# Reshaping a minibinder for a thioredoxin-like fold protein

A tyrosine sits in a loop of the target, offering both an aromatic ring and a hydroxyl group, with a histidine nearby on a helix. The target is a thioredoxin-like fold domain-containing protein from Gammaproteobacteria, possibly just one domain of it, and the binder is a helical chain of 66 residues.

Target sequence: MLEYVASKSYKNTTLSNYIEAQQNASQAYTFIDHASLQVASNFQEFDQPVAILFEDKDCTACEDFHQNLINRADVKAELDKYLFVRFDAYSDQKIIGFDGKLTSPRQMVKDYDLNYRPGILLFDEGENITKIDGKLYSFHFNTVLKYVRGKHYQYYPKFSTYLRARQAELLEKGVDINIVD

Starting binder: MDISSLSSEEIKALLRESKQYLMRLIDKTTDESDKMELKNLLISANDPDEYEDFREEQEEIKKKYQ

In silico complex, binder last:
């Protein structure tokens, strides 16, 4: 079942988005660069929210992720409020984790059970609040970022509960959440 | 099914299968409100502690899209 879904939907979407990105690029890489990304390898030095993106050479969803999700102005605006860092999930580069212990991107994805690429670990105040271990659509992705940065996890220990409350609030205000994706 | 007998790894495997099924349904669904409900359900599939509630909702969805 897992292989069936991944092989049918994922490959078709990724190829189309990849071709589109290459038509616009004047630079020497196959991915869209992202202005919100920063470089960091010592996570004890920061007290702002941290978003750690994991990609790799085998990722077939990463082009679509850049093209159709994190390049959106509203998503970029939320990501700019994070320390937003990207690692290669196959890398053994040395990282000082939030607990001060030495680790690597390869070890981090094992320790946090992060299997999807592009996968994201979200931290606030040095704590892993949640992760994005699967495809999210733009409304939900942006809502996860607001959930962590806005500290809504203090009142809603589960993201799914926050999401439903947020959708109900927006619908009461007359916002059509079905068209924002 | 008595989920109290399932290990954490067994629940995670079932959730991974369910995520893939939901992504196929989202791709096939043309009604935007139905798509949003499926996208919301996909979020719930990310939390093993919600597995019983998620399974009940998934079974209702499967009946709807038979």
């Amino acid at each position: 079942m897992l292989e069936y879904v991944a092989s049918k939907s994922y490959k078709n979407t990724t190829l189309s988005n990849y071709i589109e990105a290459q038509q616009n690029a004047s630079q020497a890489y196959t991915f869209i660069d992202h202005a919100s990304l920063q470089v960091a390898s010592n996570f004890q030095e920061f007290d702002q929210p941290v978003a750690i993106l994991f990609e790799d050479k085998d990722c077939t969803a990463c082009e679509d992720f850049h093209q159709n999700l994190i390049n959106r102005a509203d998503v970029k605006a939320e990501l700019d409020k994070y320390l937003f860092v990207r690692f290669d999930a196959y890398s053994d580069q040395k990282i000082i984790g939030f607990d001060g212990k030495l680790t690597s991107p390869r070890q981090m994805v094992k320790d946090y059970d992060l299997n999807y690429r592009p996968g994201i670990l979200l931290f606030d105040e040095g704590e892993n609040i949640t992760k994005i271990d699967g495809k999210l659509y733009s409304f939900h992705f942006n809502t996860v970022l607001k959930y962590v940065r806005g500290k809504h996890y203090q009142y809603y220990p589960k993201f799914s509960t926050y999401l439903r409350a947020r959708q109900a609030e927006l619908l009461e205000k007359g916002v059509d959440i079905n068209i924002v994706d | 099914m008595d989920i109290s007998s399932l290990s954490s790894e067994e629940i995670k495997a079932l959730l991974r299968e369910s995520k893939q099924y939901l992504m196929r349904l989202i791709d096939k669904t043309t009604d935007e409100s139905d798509k949003m409900e499926l996208k919301n359900l996909l979020i719930s599939a990310n939390d093993p502690d919600e597995y019983e509630d998620f399974r009940e909702e998934q079974e209702e969805i499967k009946k709807k899209y038979q």

Every structure and outcome here is computed, with a model judging each interface in place of a measurement. Each step swaps residues in the binder and is compared with the working design, the best one so far.

## p.Asp49Leu/p.Glu50Gln

In the binder's third helix, Asp49 has no steady contact, while Glu50 hydrogen-bonds to the target's Ser160. What happens when both lose their charge?

The variant scores below the starting design, and the model cannot place it confidently. Glutamine may be a poorer partner for the serine hydroxyl, though the leucine could also be responsible.

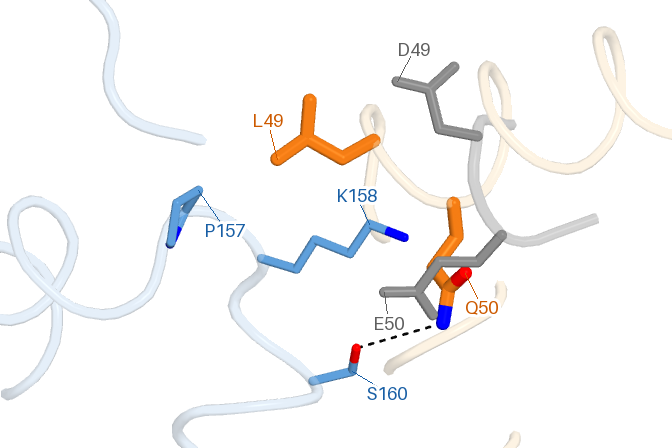
The p.Asp49Leu/p.Glu50Gln swaps near the target's Pro157, Lys158 and Ser160, with old side chains gray, new ones orange and target residues blue. These views use one predicted model apiece and draw its polar contacts as dashes; the discussion ignores those that don't recur across predictions.

## p.Arg24Glu/p.Ile26Tyr

On the first helix, Arg24 makes no lasting contact and Ile26 rests against the target's loop tyrosine, Tyr137. How do a reversed charge and a second ring fare?

Together they score below the working design, with no reliable pose. The ring may be too bulky, but the two effects cannot be separated.

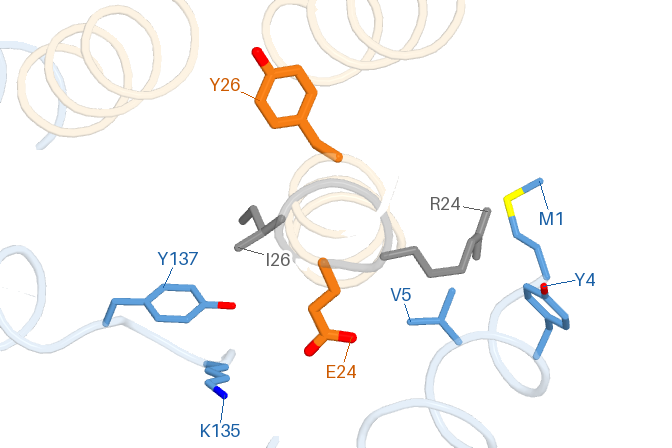
The p.Arg24Glu/p.Ile26Tyr variant laid onto the earlier pose, with target residues including Lys135 and Tyr137.

## p.Lys12Leu/p.Ile43Val

Lys12, on the first helix, forms a salt bridge with the target's Asp113. Ile43, on the second, lies against the target's Leu136, His140, Phe159, Ser160 and Leu163. What comes of removing the charge and trimming a carbon?

This pair scores above the working design and replaces it. Leu12 has no steady partner, Val43 keeps His140, Phe159 and Leu163, and in a shifted pose the binder's Asn46 meets the target's Asp133. Valine may let the helix settle differently, although neither swap can take the credit alone.

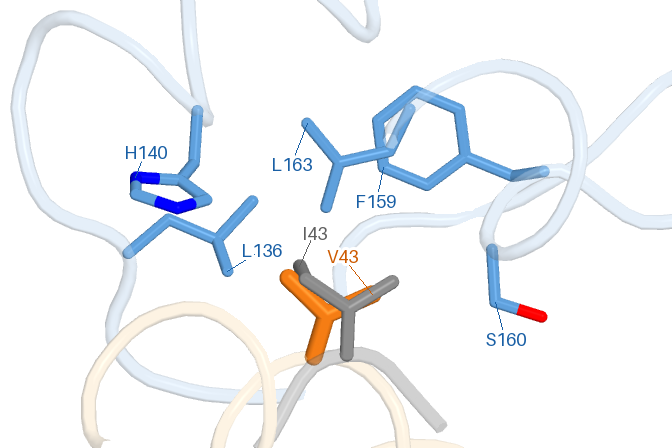
The p.Ile43Val swap among the target's Leu136, His140, Phe159, Ser160 and Leu163.

## p.Met36Gln

Met36, on the second helix, leans on the target's His140 and Asn178. Can a polar side chain of similar length stand in?

It scores far below the working design, and the pose becomes uncertain. Methionine's flexible, nonpolar chain probably fits a spot where an amide would shed water without finding good partners.

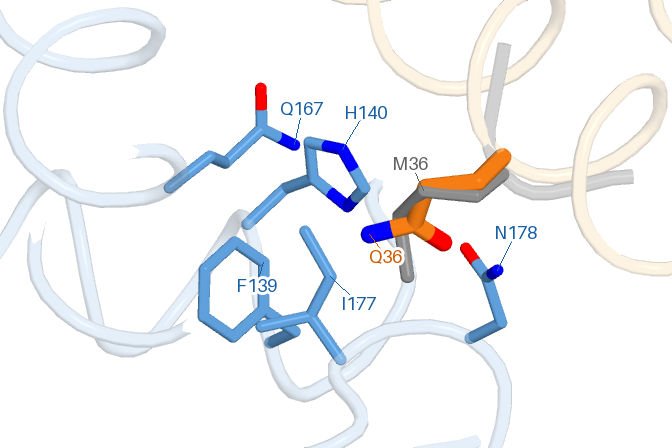
The p.Met36Gln swap beside the target's Phe139, His140, Gln167, Ile177 and Asn178.

## p.Asn46Tyr

Asn46, also on the second helix, touches the target's loop at Asp133 and Gly134. What does an aromatic ring do here?

The variant scores far below the working design and has no trustworthy placement. So close to the loop's backbone, tyrosine may simply lack room.

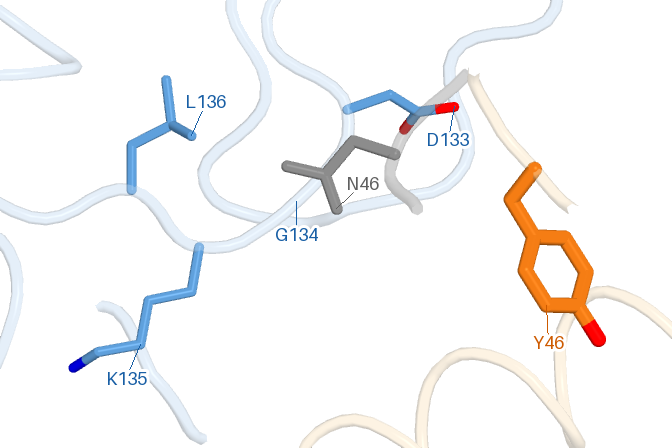
The p.Asn46Tyr variant laid onto the earlier pose, beside target residues Asp133 to Leu136.

## p.Lys39Phe/p.Asn46Asp

Lys39, in the middle of the second helix, lies along the target's Tyr137 and His140 and pairs with its Asp181. Asn46 still touches Asp133 and Gly134. How does a ring at 39 combine with an acid at 46?

The combination scores far below the working design, without a dependable pose. Phenylalanine offers no polar tip, and Asp46 could repel Asp133, so either may be at fault.

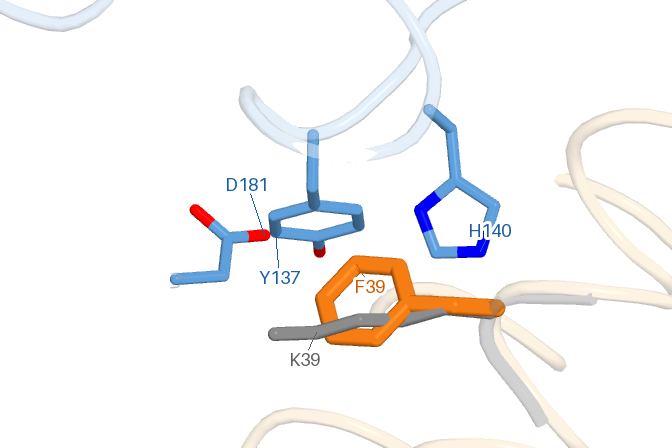
The p.Lys39Phe swap laid onto the earlier pose, with the target's Tyr137, His140 and Asp181.

## p.Lys39Arg/p.Leu42Lys

Lys39 shares the target's Tyr137 with Leu42, one turn along. Suppose 39 stays positive and 42 becomes positive too: what follows?

The model scores this far below the working design and cannot settle on a pose. Arginine's broad head may fit badly, or lysine may be a poor substitute for leucine against the ring.

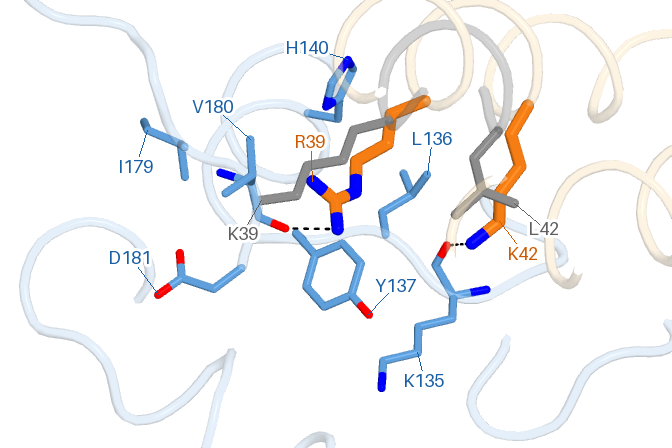
The p.Lys39Arg/p.Leu42Lys swaps near target residues including Tyr137, His140 and Asp181.

## p.Arg24Lys

Arg24 has no regular partner on the target. Does it matter which basic residue sits there?

The variant scores about level with the working design and is not adopted. Lys24 likewise makes no steady contact, which probably explains the tie. A distant salt bridge appears between the binder's Glu57 and the target's Arg164, with no evident benefit.

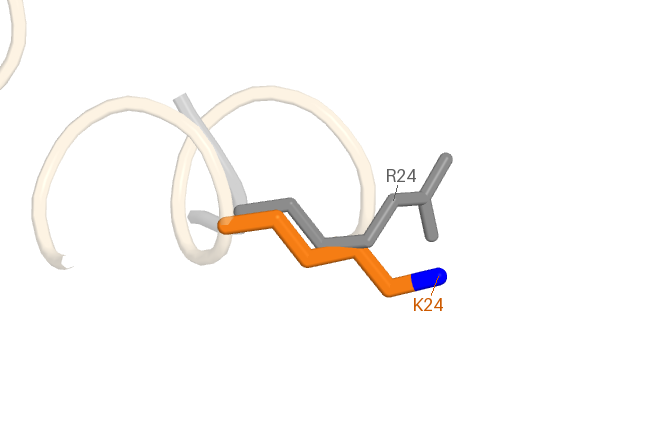
The p.Arg24Lys swap, with no target residue close enough to be drawn.

## p.Ile26Phe

Ile26 still rests on the target's Tyr137. What does a ring do here with no hydroxyl and no accompanying swap?

Phenylalanine scores far below isoleucine, leaving the binder's placement in doubt. Both aromatic variants have now lost ground, which suggests that this space suits a compact, branched side chain.

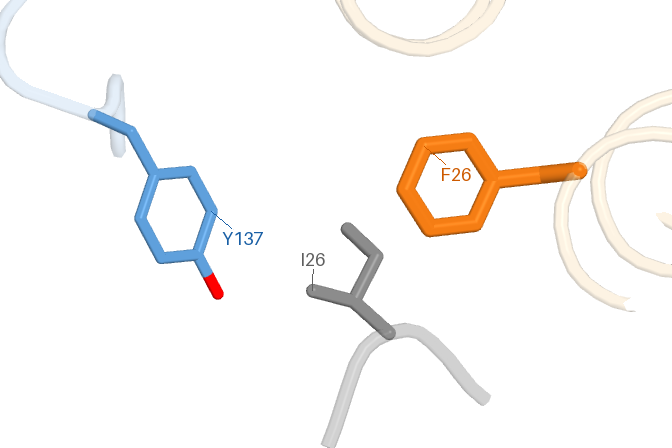
The p.Ile26Phe variant laid onto the earlier pose, beside the target's Tyr137.

## p.Glu37Trp/p.Leu42Glu

On the second helix, Glu37 forms a salt bridge with the target's Arg164, and Leu42 touches its Tyr137. What if the first becomes aromatic and the second acidic?

The result scores far below the working design, and no convincing pose emerges. Tryptophan cannot keep the salt bridge and glutamate puts a charge beside the ring; either could account for the drop.

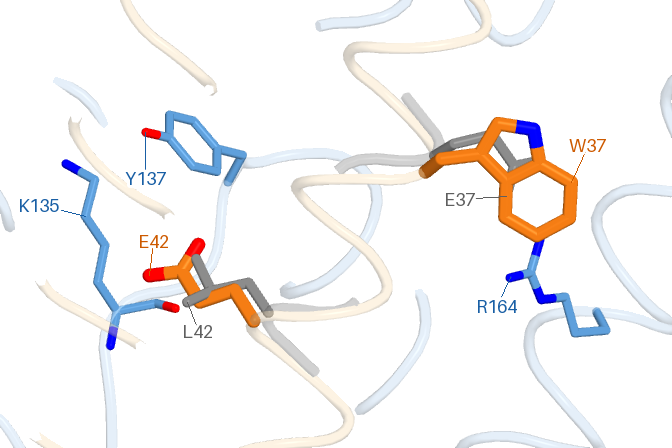
The p.Glu37Trp/p.Leu42Glu variant laid onto the earlier pose, with the target's Lys135, Tyr137 and Arg164.

## p.Ser33Leu/p.Asn40Asp

Ser33 only grazes the target's Asn178. Further along the second helix, Asn40 hydrogen-bonds to the target's His140 and Gln167 and lies against Leu163 and Arg164. How do leucine and aspartate compare?

They score below the working design. Leu33 still just brushes Asn178. Asp40 keeps both hydrogen bonds but loses the packing, and the binder's Glu37 parts from Arg164. A neutral amide may sit better beside Leu163, though the swaps are not tested separately.

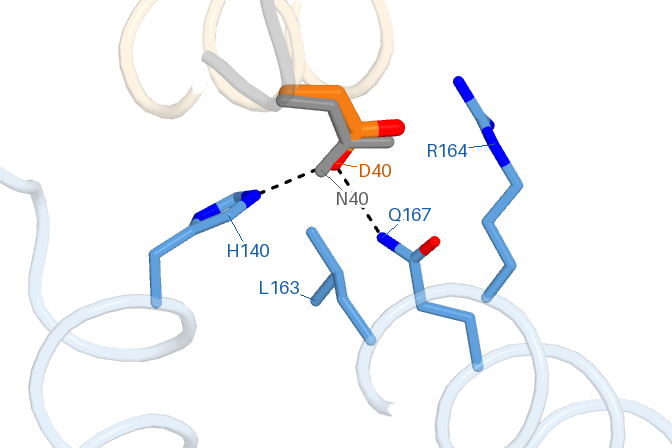
The p.Asn40Asp swap among the target's His140, Leu163, Arg164 and Gln167.

## p.Lys39Gln

Lys39 retains its contacts with the target's Tyr137 and His140 and its salt bridge to Asp181. What does a shorter, neutral amide make of this position?

Glutamine scores far above lysine, and the variant becomes the working design. Gln39 gives up the salt bridge but hydrogen-bonds to the backbone of the target's Lys135 and Tyr137, while nestling against Leu136, Tyr137 and His140. An amide can both donate and accept hydrogen bonds, which likely lets it grip the loop.

The pose shifts too. The binder's Arg16 reaches the target's Asp113 and Asn115, although its Lys19 nears the like-charged Lys131, and Leu42, Val43 and Asn46 each lose a contact.

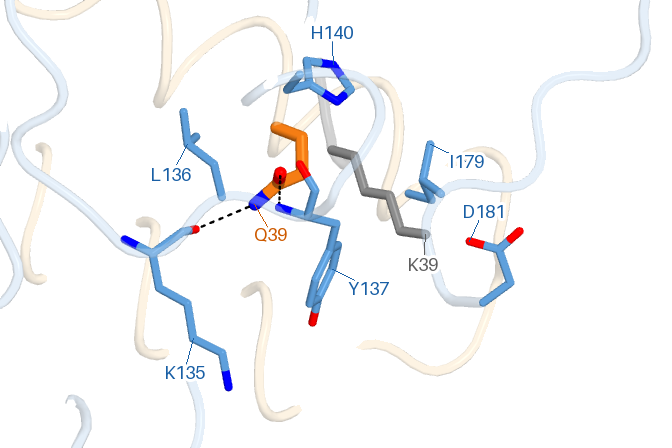
The p.Lys39Gln swap with target residues including Lys135, Leu136, Tyr137 and His140.

## p.Gln39Glu/p.Ser44His

Gln39 now holds the target's loop backbone, while Ser44, on the same helix, skims the target's Phe159, Ser160 and Leu163. What do glutamate and histidine bring?

The pair scores far below the working design. Glu39 still touches Tyr137 and hydrogen-bonds to His140, but the backbone bonds are gone, and His44 scarcely reaches Ser160 and Arg164. The lost backbone bonds are the likelier cause.

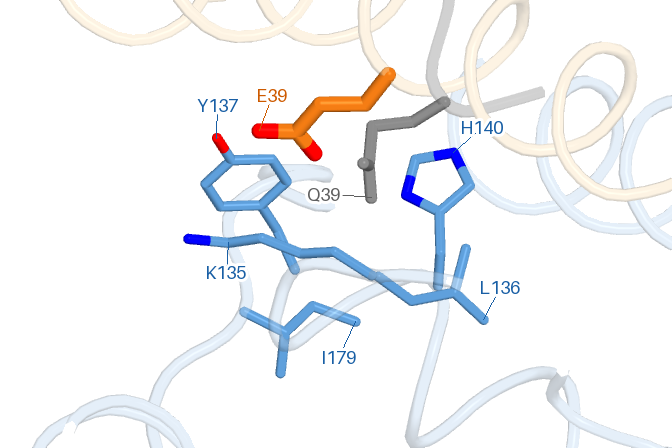
The p.Gln39Glu swap near the target's Lys135, Leu136, Tyr137, His140 and Ile179.

## p.Ser44Lys/p.Gln58Phe

Ser44 makes only those glancing contacts, and Gln58, on the third helix, has no steady ones. Where do two larger side chains lead?

This variant scores above the working design and is carried forward. Lys44 lies against the target's Ser160, while Phe58 finds no partner. The binder's Asn46 gains a hydrogen bond to the backbone of Asp133, and its Leu42 leaves Leu136. Lysine's reach may help, but its share of the gain is unknown.

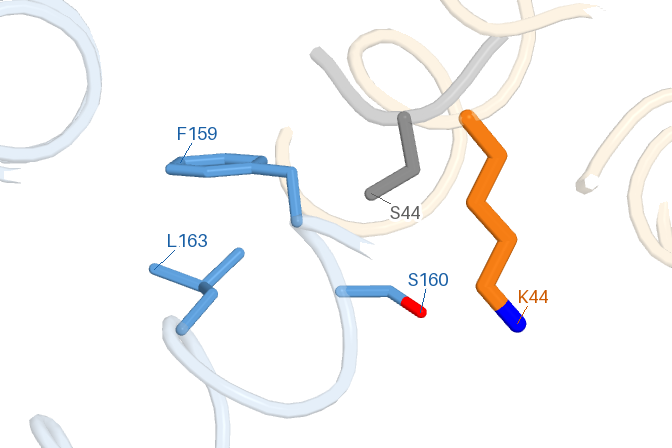
The p.Ser44Lys swap beside the target's Phe159, Ser160 and Leu163.

## p.Glu50Asp

Glu50 touches the target's Lys158 and hydrogen-bonds to both the side chain and backbone of Ser160. How does a shorter acid fare?

It scores about the same, so Glu50 stays. Asp50 keeps the side-chain bond to Ser160 and trades the backbone bond for a salt bridge with Lys158. The exchange seems to balance out.

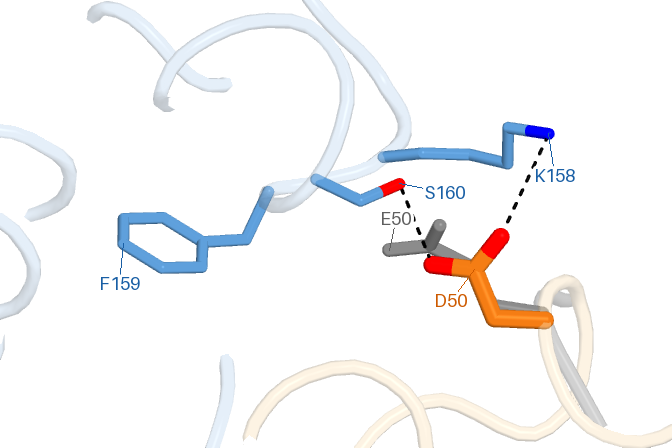
The p.Glu50Asp swap with the target's Lys158, Phe159 and Ser160.

## p.Gln39Glu

Gln39 still bonds to the backbone of the target's Lys135 and Tyr137. What does glutamate, almost identical in shape, do on its own?

Alone, it scores far below the working design. Glu39 again bonds to His140 and lets go of the backbone, and the binder's Arg16 loses its salt bridge to Asp113. A carboxylate cannot donate a hydrogen bond to a backbone carbonyl, so shape alone apparently does not suffice.

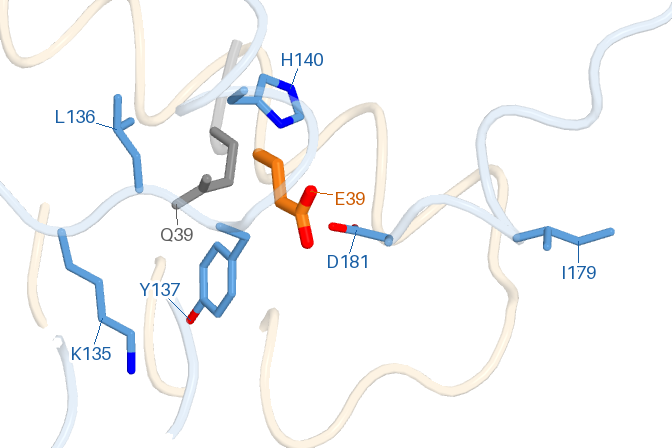
The lone p.Gln39Glu swap near target residues including Lys135, Tyr137, His140 and Asp181.

## The resulting design

The best design carries p.Lys12Leu/p.Lys39Gln/p.Ile43Val/p.Ser44Lys/p.Gln58Phe. It scores far above the start, and its interface is predicted with confidence.

Final binder: MDISSLSSEEILALLRESKQYLMRLIDKTTDESDKMELQNLLVKANDPDEYEDFREEFEEIKKKYQ

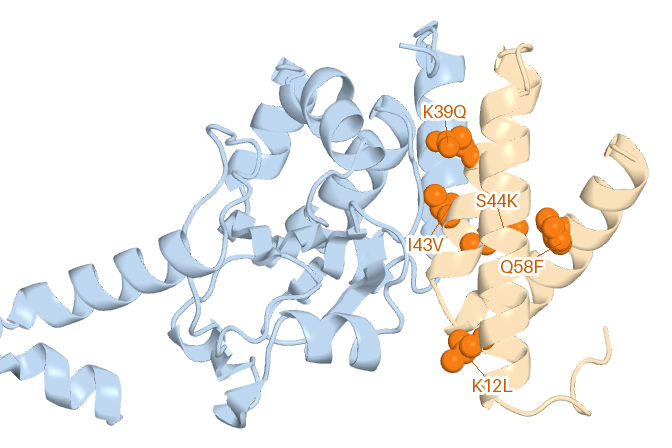
The whole final complex, with the target pale blue, the binder pale orange and the side chains that differ from the start as orange spheres.

## What this target wants

The predictions favor a binder whose second helix carries the interface. The clearest preference is for glutamine at 39, bonding to the backbone of the target's Lys135 and Tyr137. They also favor methionine at 36 against His140, isoleucine at 26 against Tyr137, and a small amide at 46 beside the Asp133 loop.

Evidence from paired swaps is less certain. It supports asparagine at 40 for the target's His140 and Gln167, valine at 43 for Leu136 and Phe159, lysine at 44 for Ser160, and glutamate at 37 for Arg164. At 50, either acid serves Lys158 and Ser160.

The predictions disfavor glutamate at 39, glutamine at 36, aromatic rings at 26 or 46 and, more tentatively, charge at 42. Salt bridges need not be preserved at all costs, since the largest modelled gain trades one for hydrogen bonds to the target's backbone.